# Mutations in a minibinder against a Streptomyces DUF1918 protein

The target was a DUF1918 domain-containing protein from Streptomyces.

Target sequence: MKRVERGDYVVDEATRQRMPPEPAWVGRVQTVLDAGQVRLVTPHGAEWTARVENLTEAEASQRAAYDAAVPHRVGARR

Starting binder sequence: SVAVDRAKLDEARAVERFIARALRRGAGRPESLRSAYEYMVGVAEELERSSPDPSVRAEARELLRLFRALR

Predicted structure:
């Protein structure tokens, strides 16, 4: 990736597992850190640190899945 | 509603899977994993106790077992 900013949707390719096969984690950039690192967050608030060099841009389907997984406030639908 | 309860179950299941994967890899910030764990366990406990749908209650009970097995 050329550069990352807070709010970008990214795939952390370093989390991809081949044995057994598991998809890489998709996150949003929460904070850009020093030394080529970023703090990423799941739709549910869990965080991890990733290296920018391992990030790829999330596809449209991955972004849509991320946004669909963000919790909804119940009060708006009562 | 059952649709809202189902969405909460799907959310809790996704969080359980993420935490399980993070623990296997020794990854994730411990504080953020604990916060997500506690929040979702609370959601699942409420669903088990209060949902009018018996299948929702059963799935919540199963998810609580899975969460407890993480530690």
């Amino acid at each position: 990736m050329k550069r990352v900013e807070r709010g970008d949707y990214v795939v952390d390719e370093a989390t991809r597992q081949r044995m057994p096969p598991e998809p890489a984690w998709v996150g949003r950039v929460q904070t850009v850190l020093d030394a080529g690192q970023v703090r990423l967050v799941t739709p549910h608030g869990a965080e991890w640190t990733a290296r920018v060099e391992n990030l790829t841009e999330a596809e449209a389907s991955q972004r849509a899945a991320y946004d669909a997984a963000v919790p909804h406030r119940v009060g708006a639908r009562r | 509603s059952v649709a809202v309860d189902r969405a909460k179950l799907d959310e809790a299941r996704a969080v359980e899977r993420f935490i399980a994967r993070a623990l296997r890899r020794g990854a994730g910030r411990p504080e953020s994993l604990r916060s997500a764990y506690e929040y979702m366990v609370g959601v699942a406990e409420e669903l088990e106790r209060s949902s009018p749908d018996p299948s929702v209650r059963a799935e919540a009970r199963e998810l609580l077992r899975l969460f407890r097995a993480l530690r």

All structures and binding changes were computed predictions, not measurements.

Mutant 1. With Lys8Phe, Glu11Thr, Val15Ala and Arg21Gln in helix 1, the predicted interaction became much stronger than that of the starting design. Glu11 had hydrogen-bonded to target His44, whereas Thr11 bonded to the backbone of target Ala69 and lay against Pro71. Ala15 kept the contact with target His44, and Phe8 had no consistent partner. Gln21 exchanged the arginine's contacts, including a salt bridge to target Glu22, for a hydrogen bond to target Trp25, while binder Arg25 gained a bridge to that glutamate. No mutation could be credited alone, and all four were carried forward.

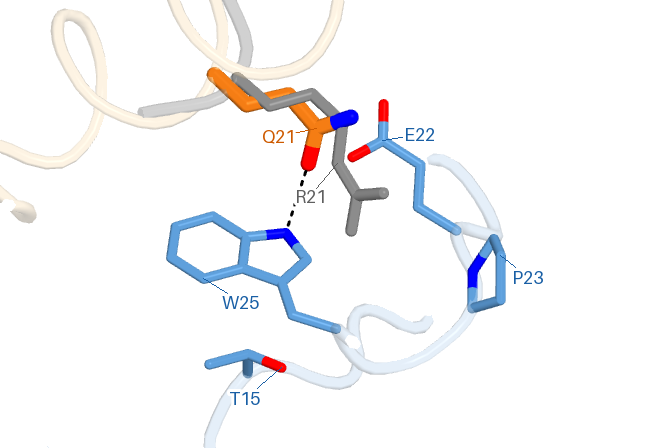
Arg21Gln is shown with the old side chain in gray, the new one in orange, and target Thr15, Glu22, Pro23 and Trp25 in blue. These views use one predicted model apiece and draw its polar contacts as dashes; the text goes by what most predictions agree on, which may be fewer bonds.

Mutant 2. According to the structural model, Ala15Arg, Ala22Gly, Arg29Met and Tyr39Gln greatly decreased binding relative to the best design so far. The mutant could not be placed reliably on the target and was dropped. Methionine cannot reproduce the salt bridge between loop residue Arg29 and target Glu47, and arginine at position 15 may have crowded target His44.

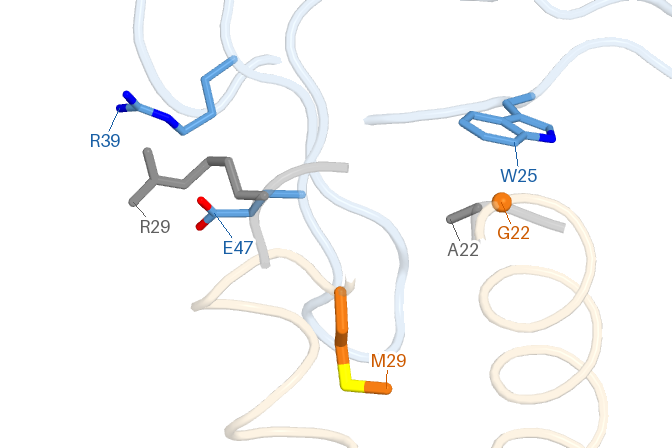
Arg29Met and Ala22Gly are overlaid on the earlier design's pose, near target Trp25, Arg39 and Glu47.

Mutant 3. Thr11Ile, Ala14Arg, Phe18Arg and Tyr39Trp were predicted to leave the binder far less able to bind, and were discarded. No dependable complex emerged. Phe18 in helix 1 had rested against target Trp25, Thr42, His44, Ala46 and Trp48, a largely nonpolar patch probably ill suited to a charge. Isoleucine also lacks the hydrogen-bonding hydroxyl of Thr11.

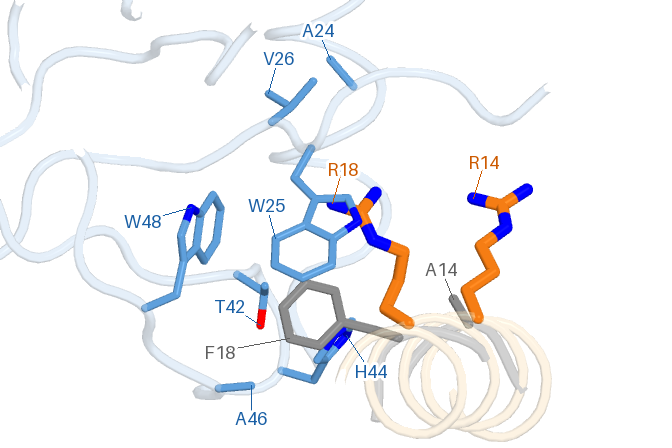
Phe18Arg and Ala14Arg are overlaid on the earlier design's pose, near target Trp25, Thr42, His44 and Trp48.

Mutant 4. The modelled interaction of the Arg29Asp mutant lost strength against the best design so far. In the loop, Arg29 had paired with target Glu47 while lying near the like-charged target Arg39. Aspartate paired with Arg39 instead and kept the backbone hydrogen bond to Glu47. The original pairing, or arginine's longer side chain, apparently mattered more than relieving the repulsion, and Arg29 stayed.

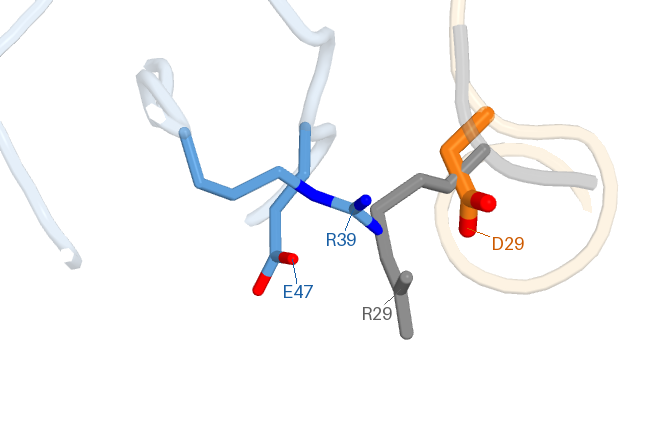
Arg29Asp is shown with target Arg39 and Glu47.

Mutant 5. In the model, Thr11Tyr, Ala15Leu, Ala27Asp and Tyr39Thr decreased binding sharply and were not kept. The binder's placement became uncertain. Larger residues at positions 11 and 15 may have fitted poorly beside target Pro71 and His44, and Asp27 put a charge where alanine had met the ring of target Trp25.

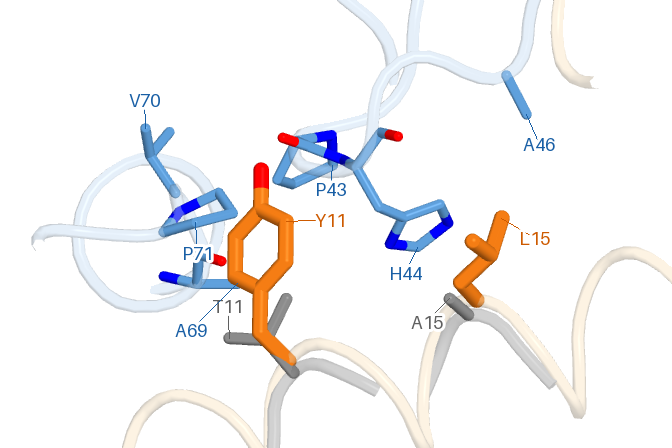
Thr11Tyr and Ala15Leu are overlaid on the earlier design's pose, near target His44, Ala69 and Pro71.

Mutant 6. Val4Lys, Phe18Tyr, Ala27Lys and Arg29Lys were expected, from the model, to leave the binder much less able to bind. No reliable binding arrangement was found, and mutant 1 remained the best design so far. Two mutations were conservative, but tyrosine's hydroxyl may have been hard to bury among target Trp25, Thr42 and Trp48.

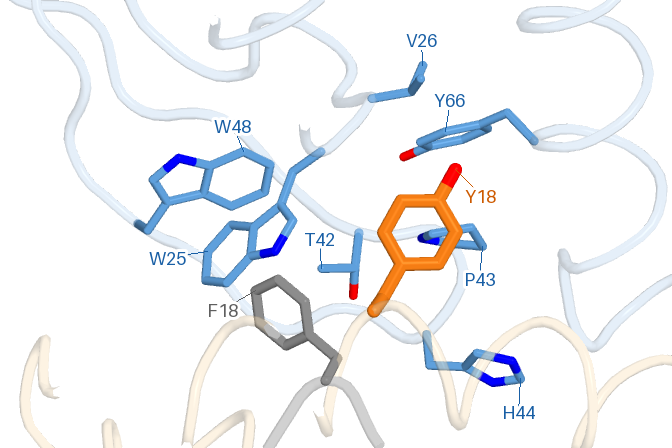
Phe18Tyr is shown with target Trp25, Thr42, His44, Trp48 and Tyr66.

Mutant 7. The predicted interaction of the Ser35Arg mutant gained strength, and the mutation was carried forward. Ser35 in helix 2 had made no persistent contact, whereas the longer arginine just reached target Glu47. Attraction between opposite charges was a plausible cause, although the contact was marginal.

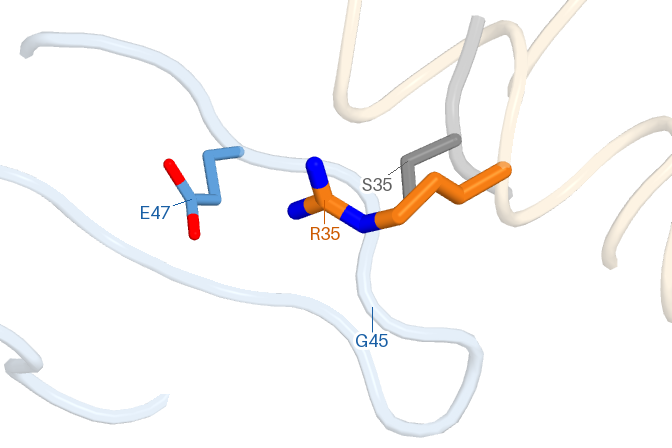
Ser35Arg is shown with target Gly45 and Glu47.

Mutant 8. According to the structural model, Ala14Ser and Val56Ile increased binding, giving a new best design so far. Ala14 in helix 1 had only grazed target His44, and serine added a hydrogen bond to it with little extra bulk. Position 56 in helix 3 had no regular target partner before or after. Serine was therefore the likelier contributor, though it was not tested alone.

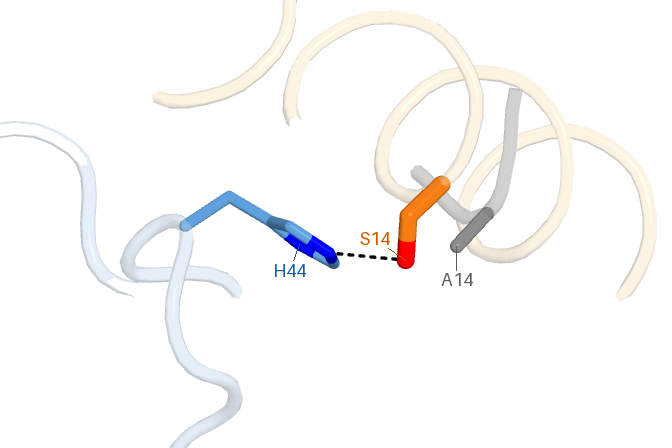
Ala14Ser is shown with target His44.

Mutant 9. The mutant carrying Thr11Leu, Ser14Tyr, Phe18Ile and Arg25Met was predicted to be far less able to bind, and was dropped. Its position on the target was unresolved. Binder Arg25 had hydrogen-bonded to target Gln17 and the Thr15 backbone and paired with Glu22, roles that methionine cannot fill. Losing the ring at position 18 and the small polar residues at 11 and 14 may have added to the cost.

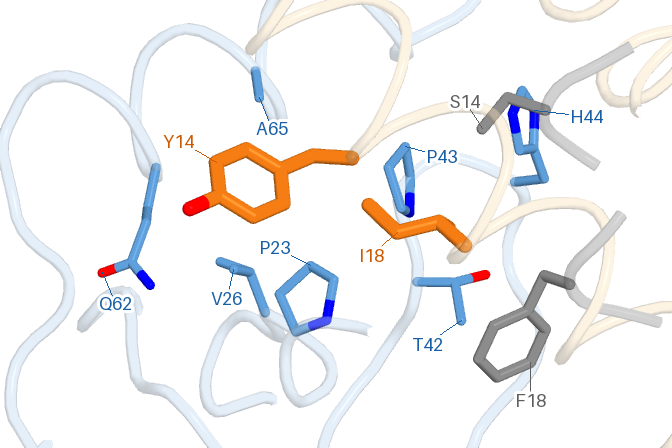
Phe18Ile and Ser14Tyr are shown with target Val26, Thr42, Pro43 and His44.

Mutant 10. With Ala27Leu and Leu33Gln, the computed interaction lost much of its strength, and neither was kept. Leu27 still lay against target Trp25, but position 33 lost a faint contact with target Ala46, and binder Arg25 lost its bridge to target Glu22. These modest changes did not fully explain so large a decline. A polar residue at position 33 may also have disturbed the binder's own packing.

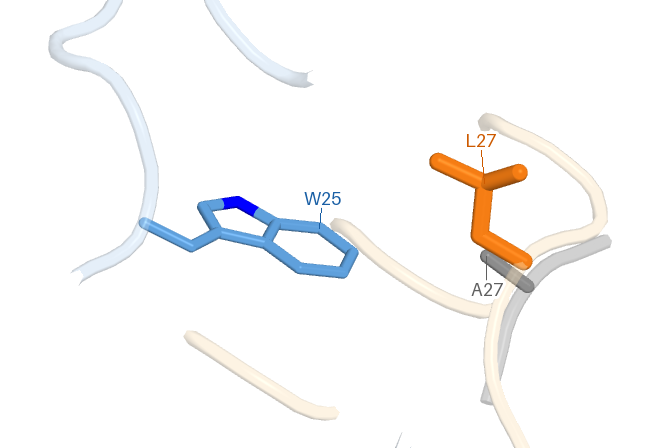
Ala27Leu is shown with target Trp25.

Mutant 11. Ser14Ala, Gln21Arg, Ala27Gln and Ser32Thr greatly decreased modelled binding and were discarded. Positions 27 and 32 kept their contacts, but Ala14 lost the hydrogen bond to target His44. Arg21 gained a salt bridge to target Glu22 and bonds to the target backbone at Thr15 and Pro23. Binder Arg25 meanwhile lost its own bridge, suggesting that the arginines competed in this mutant.

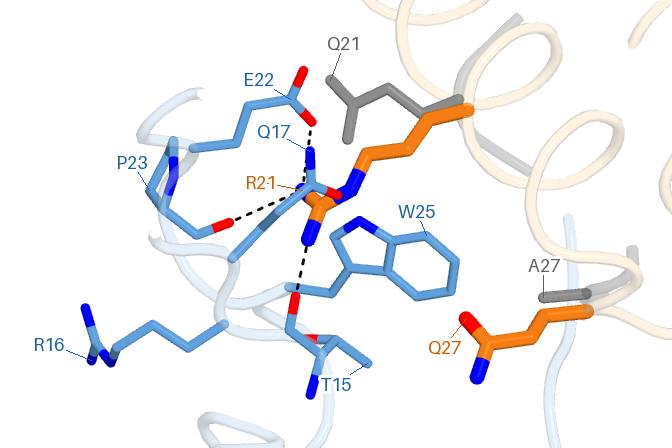
Gln21Arg and Ala27Gln are shown with target Thr15, Glu22, Pro23 and Trp25.

Mutant 12. Thr11Glu, Ala15Val, Gln21Arg and Arg35Ala were predicted to leave the binder far less able to bind, and were not kept. The first three restored starting residues and their contacts, with Glu11 turning from target Ala69 and Pro71 back to His44. Ala35 removed a salt bridge that Arg35 had by then formed with target Glu47. The result agreed with mutants 1 and 7 without isolating a cause.

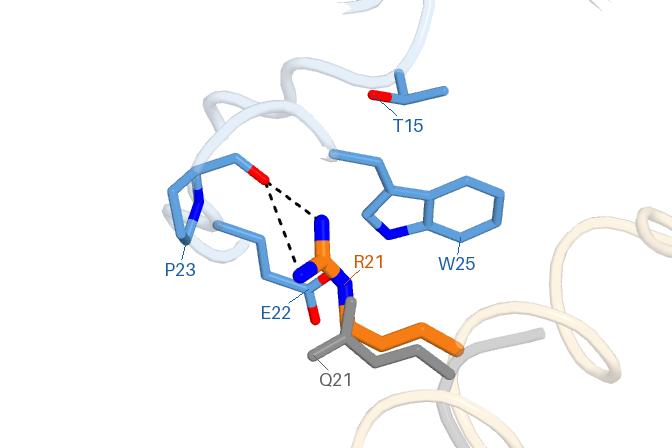
Gln21Arg is shown with target Thr15, Glu22, Pro23 and Trp25.

Mutant 13. With Val4Trp, Phe18Met, Tyr39Met and Met40Val, the predicted interaction became much weaker, and the mutant was dropped. The model gave no trustworthy complex. Flexible methionine may have been a poor substitute for the flat Phe18 ring. The helix 2 mutations also replaced Tyr39 and Met40, which had both leaned on target Pro71.

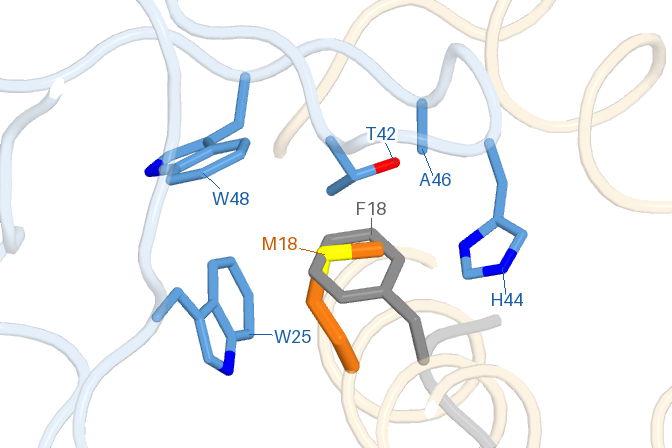
Phe18Met is shown with target Trp25, Thr42, His44, Ala46 and Trp48.

Mutant 14. According to the model, Thr11Asp, Ser14Ala, Ala27Glu and Arg29Asp decreased binding steeply, and none was retained. Positions 11 and 14 lost their hydrogen bonds to target Ala69 and His44, while Glu27 stayed against target Trp25. Asp29 again paired with target Arg39 but also lay near the negative charge of target Glu47. Both the lost bonds and this repulsion probably contributed.

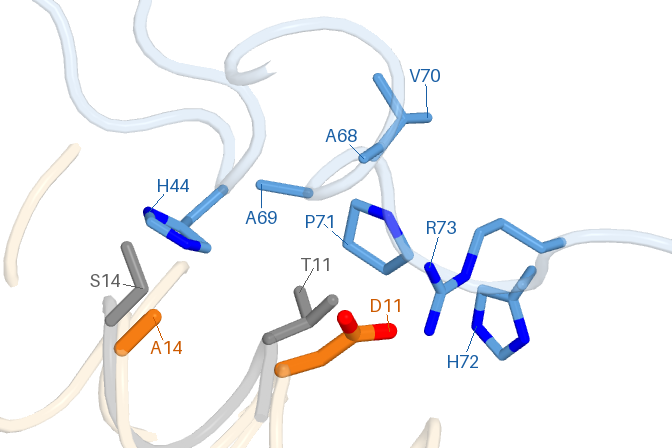
Thr11Asp and Ser14Ala are shown with target His44, Ala69, Pro71 and His72.

Mutant 15. Gln21Leu, Arg24Asp, Ala36Val and Met40Gln were predicted to leave the binder much less able to bind, so mutant 8 remained the best design so far. The bound arrangement was uncertain. Leucine could not keep the Gln21 hydrogen bond to target Trp25, and Asp24 probably repelled target Glu22, the former partner of Arg24. Val36 and Gln40 may have upset helix 2 packing against target Ala46, His44 and Pro71.

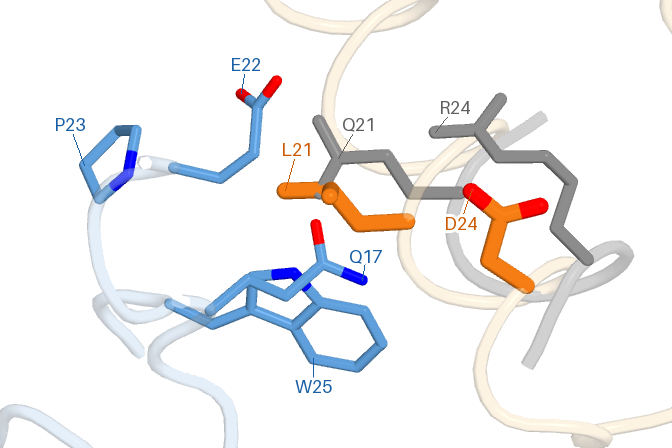
Gln21Leu and Arg24Asp are shown with target Gln17, Glu22, Pro23 and Trp25.

Mutant 16. With Asp10Glu, Ala12Val, Val43Ile and Ala58Arg, the modelled interaction gained strength, and all four were kept. Only Ile43 in helix 2 consistently touched the target, reaching Pro71 where the shorter valine had not. Binder Ala36 gained contact with target His44 as Phe18 lost it, and binder Met40 left target Pro71. Isoleucine's nonpolar contact may have helped, but indirect effects of the other mutations could not be excluded.

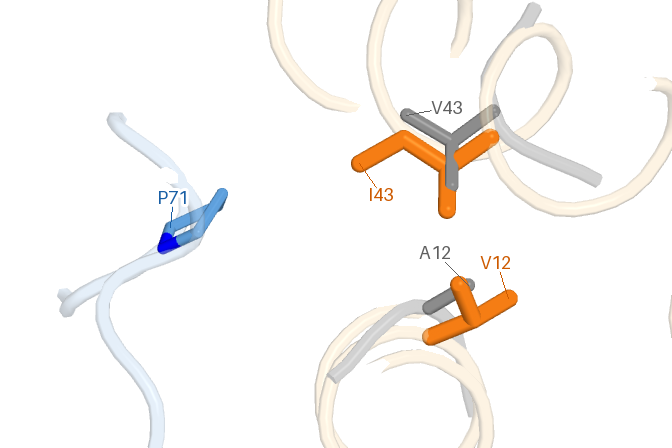
Val43Ile and Ala12Val are shown with target Pro71.

Mutant 16 was the best design overall, with a confidently modelled interface and far stronger predicted binding than the starting design.

Final binder sequence: SVAVDRAFLETVRSAERFIAQALRRGAGRPESLRRAYEYMVGIAEELERSSPDPSIRREARELLRLFRALR

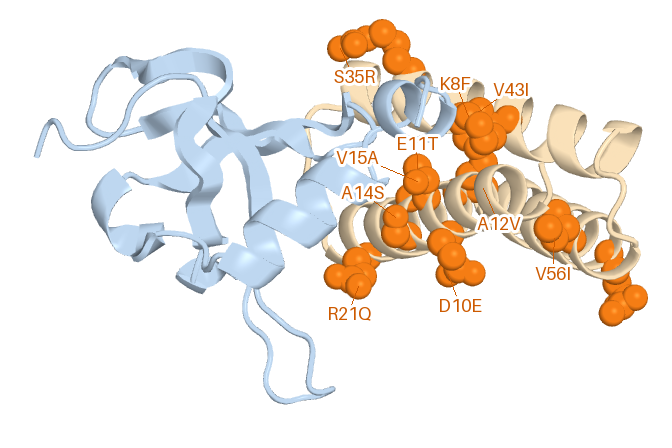
The final complex is shown with the target in pale blue, the binder in pale orange, and side chains that differ from the start as orange spheres.

The predictions favored a binder with Phe18 on the target patch formed by Trp25, Thr42, Ala46 and Trp48. Earlier in helix 1 they favored small residues: Thr11 bonding to the backbone of target Ala69, and Ser14 and Ala15 beside target His44. Binder Gln21, Arg24 and Arg25 supplied hydrogen bonds and positive charge around target Glu22 and Trp25. Near target Glu47, the favored residues were a backbone-bonding Ser32 and arginines at 29 and 35, although Arg35 made no firm contact in the final model. Binder Phe8, Tyr39 and Ile43 provided nonpolar packing around target Pro71, as Ala36 and Met40 did at target His44.

The predictions disfavored aspartate at binder position 29, which was tested alone. They also disfavored mutants that replaced Phe18 or Thr11, enlarged Ala15 or Ala27, restored Arg21, or removed the positive charge at position 24 or 25. Those mutations always came with others, so their individual costs remained inferences.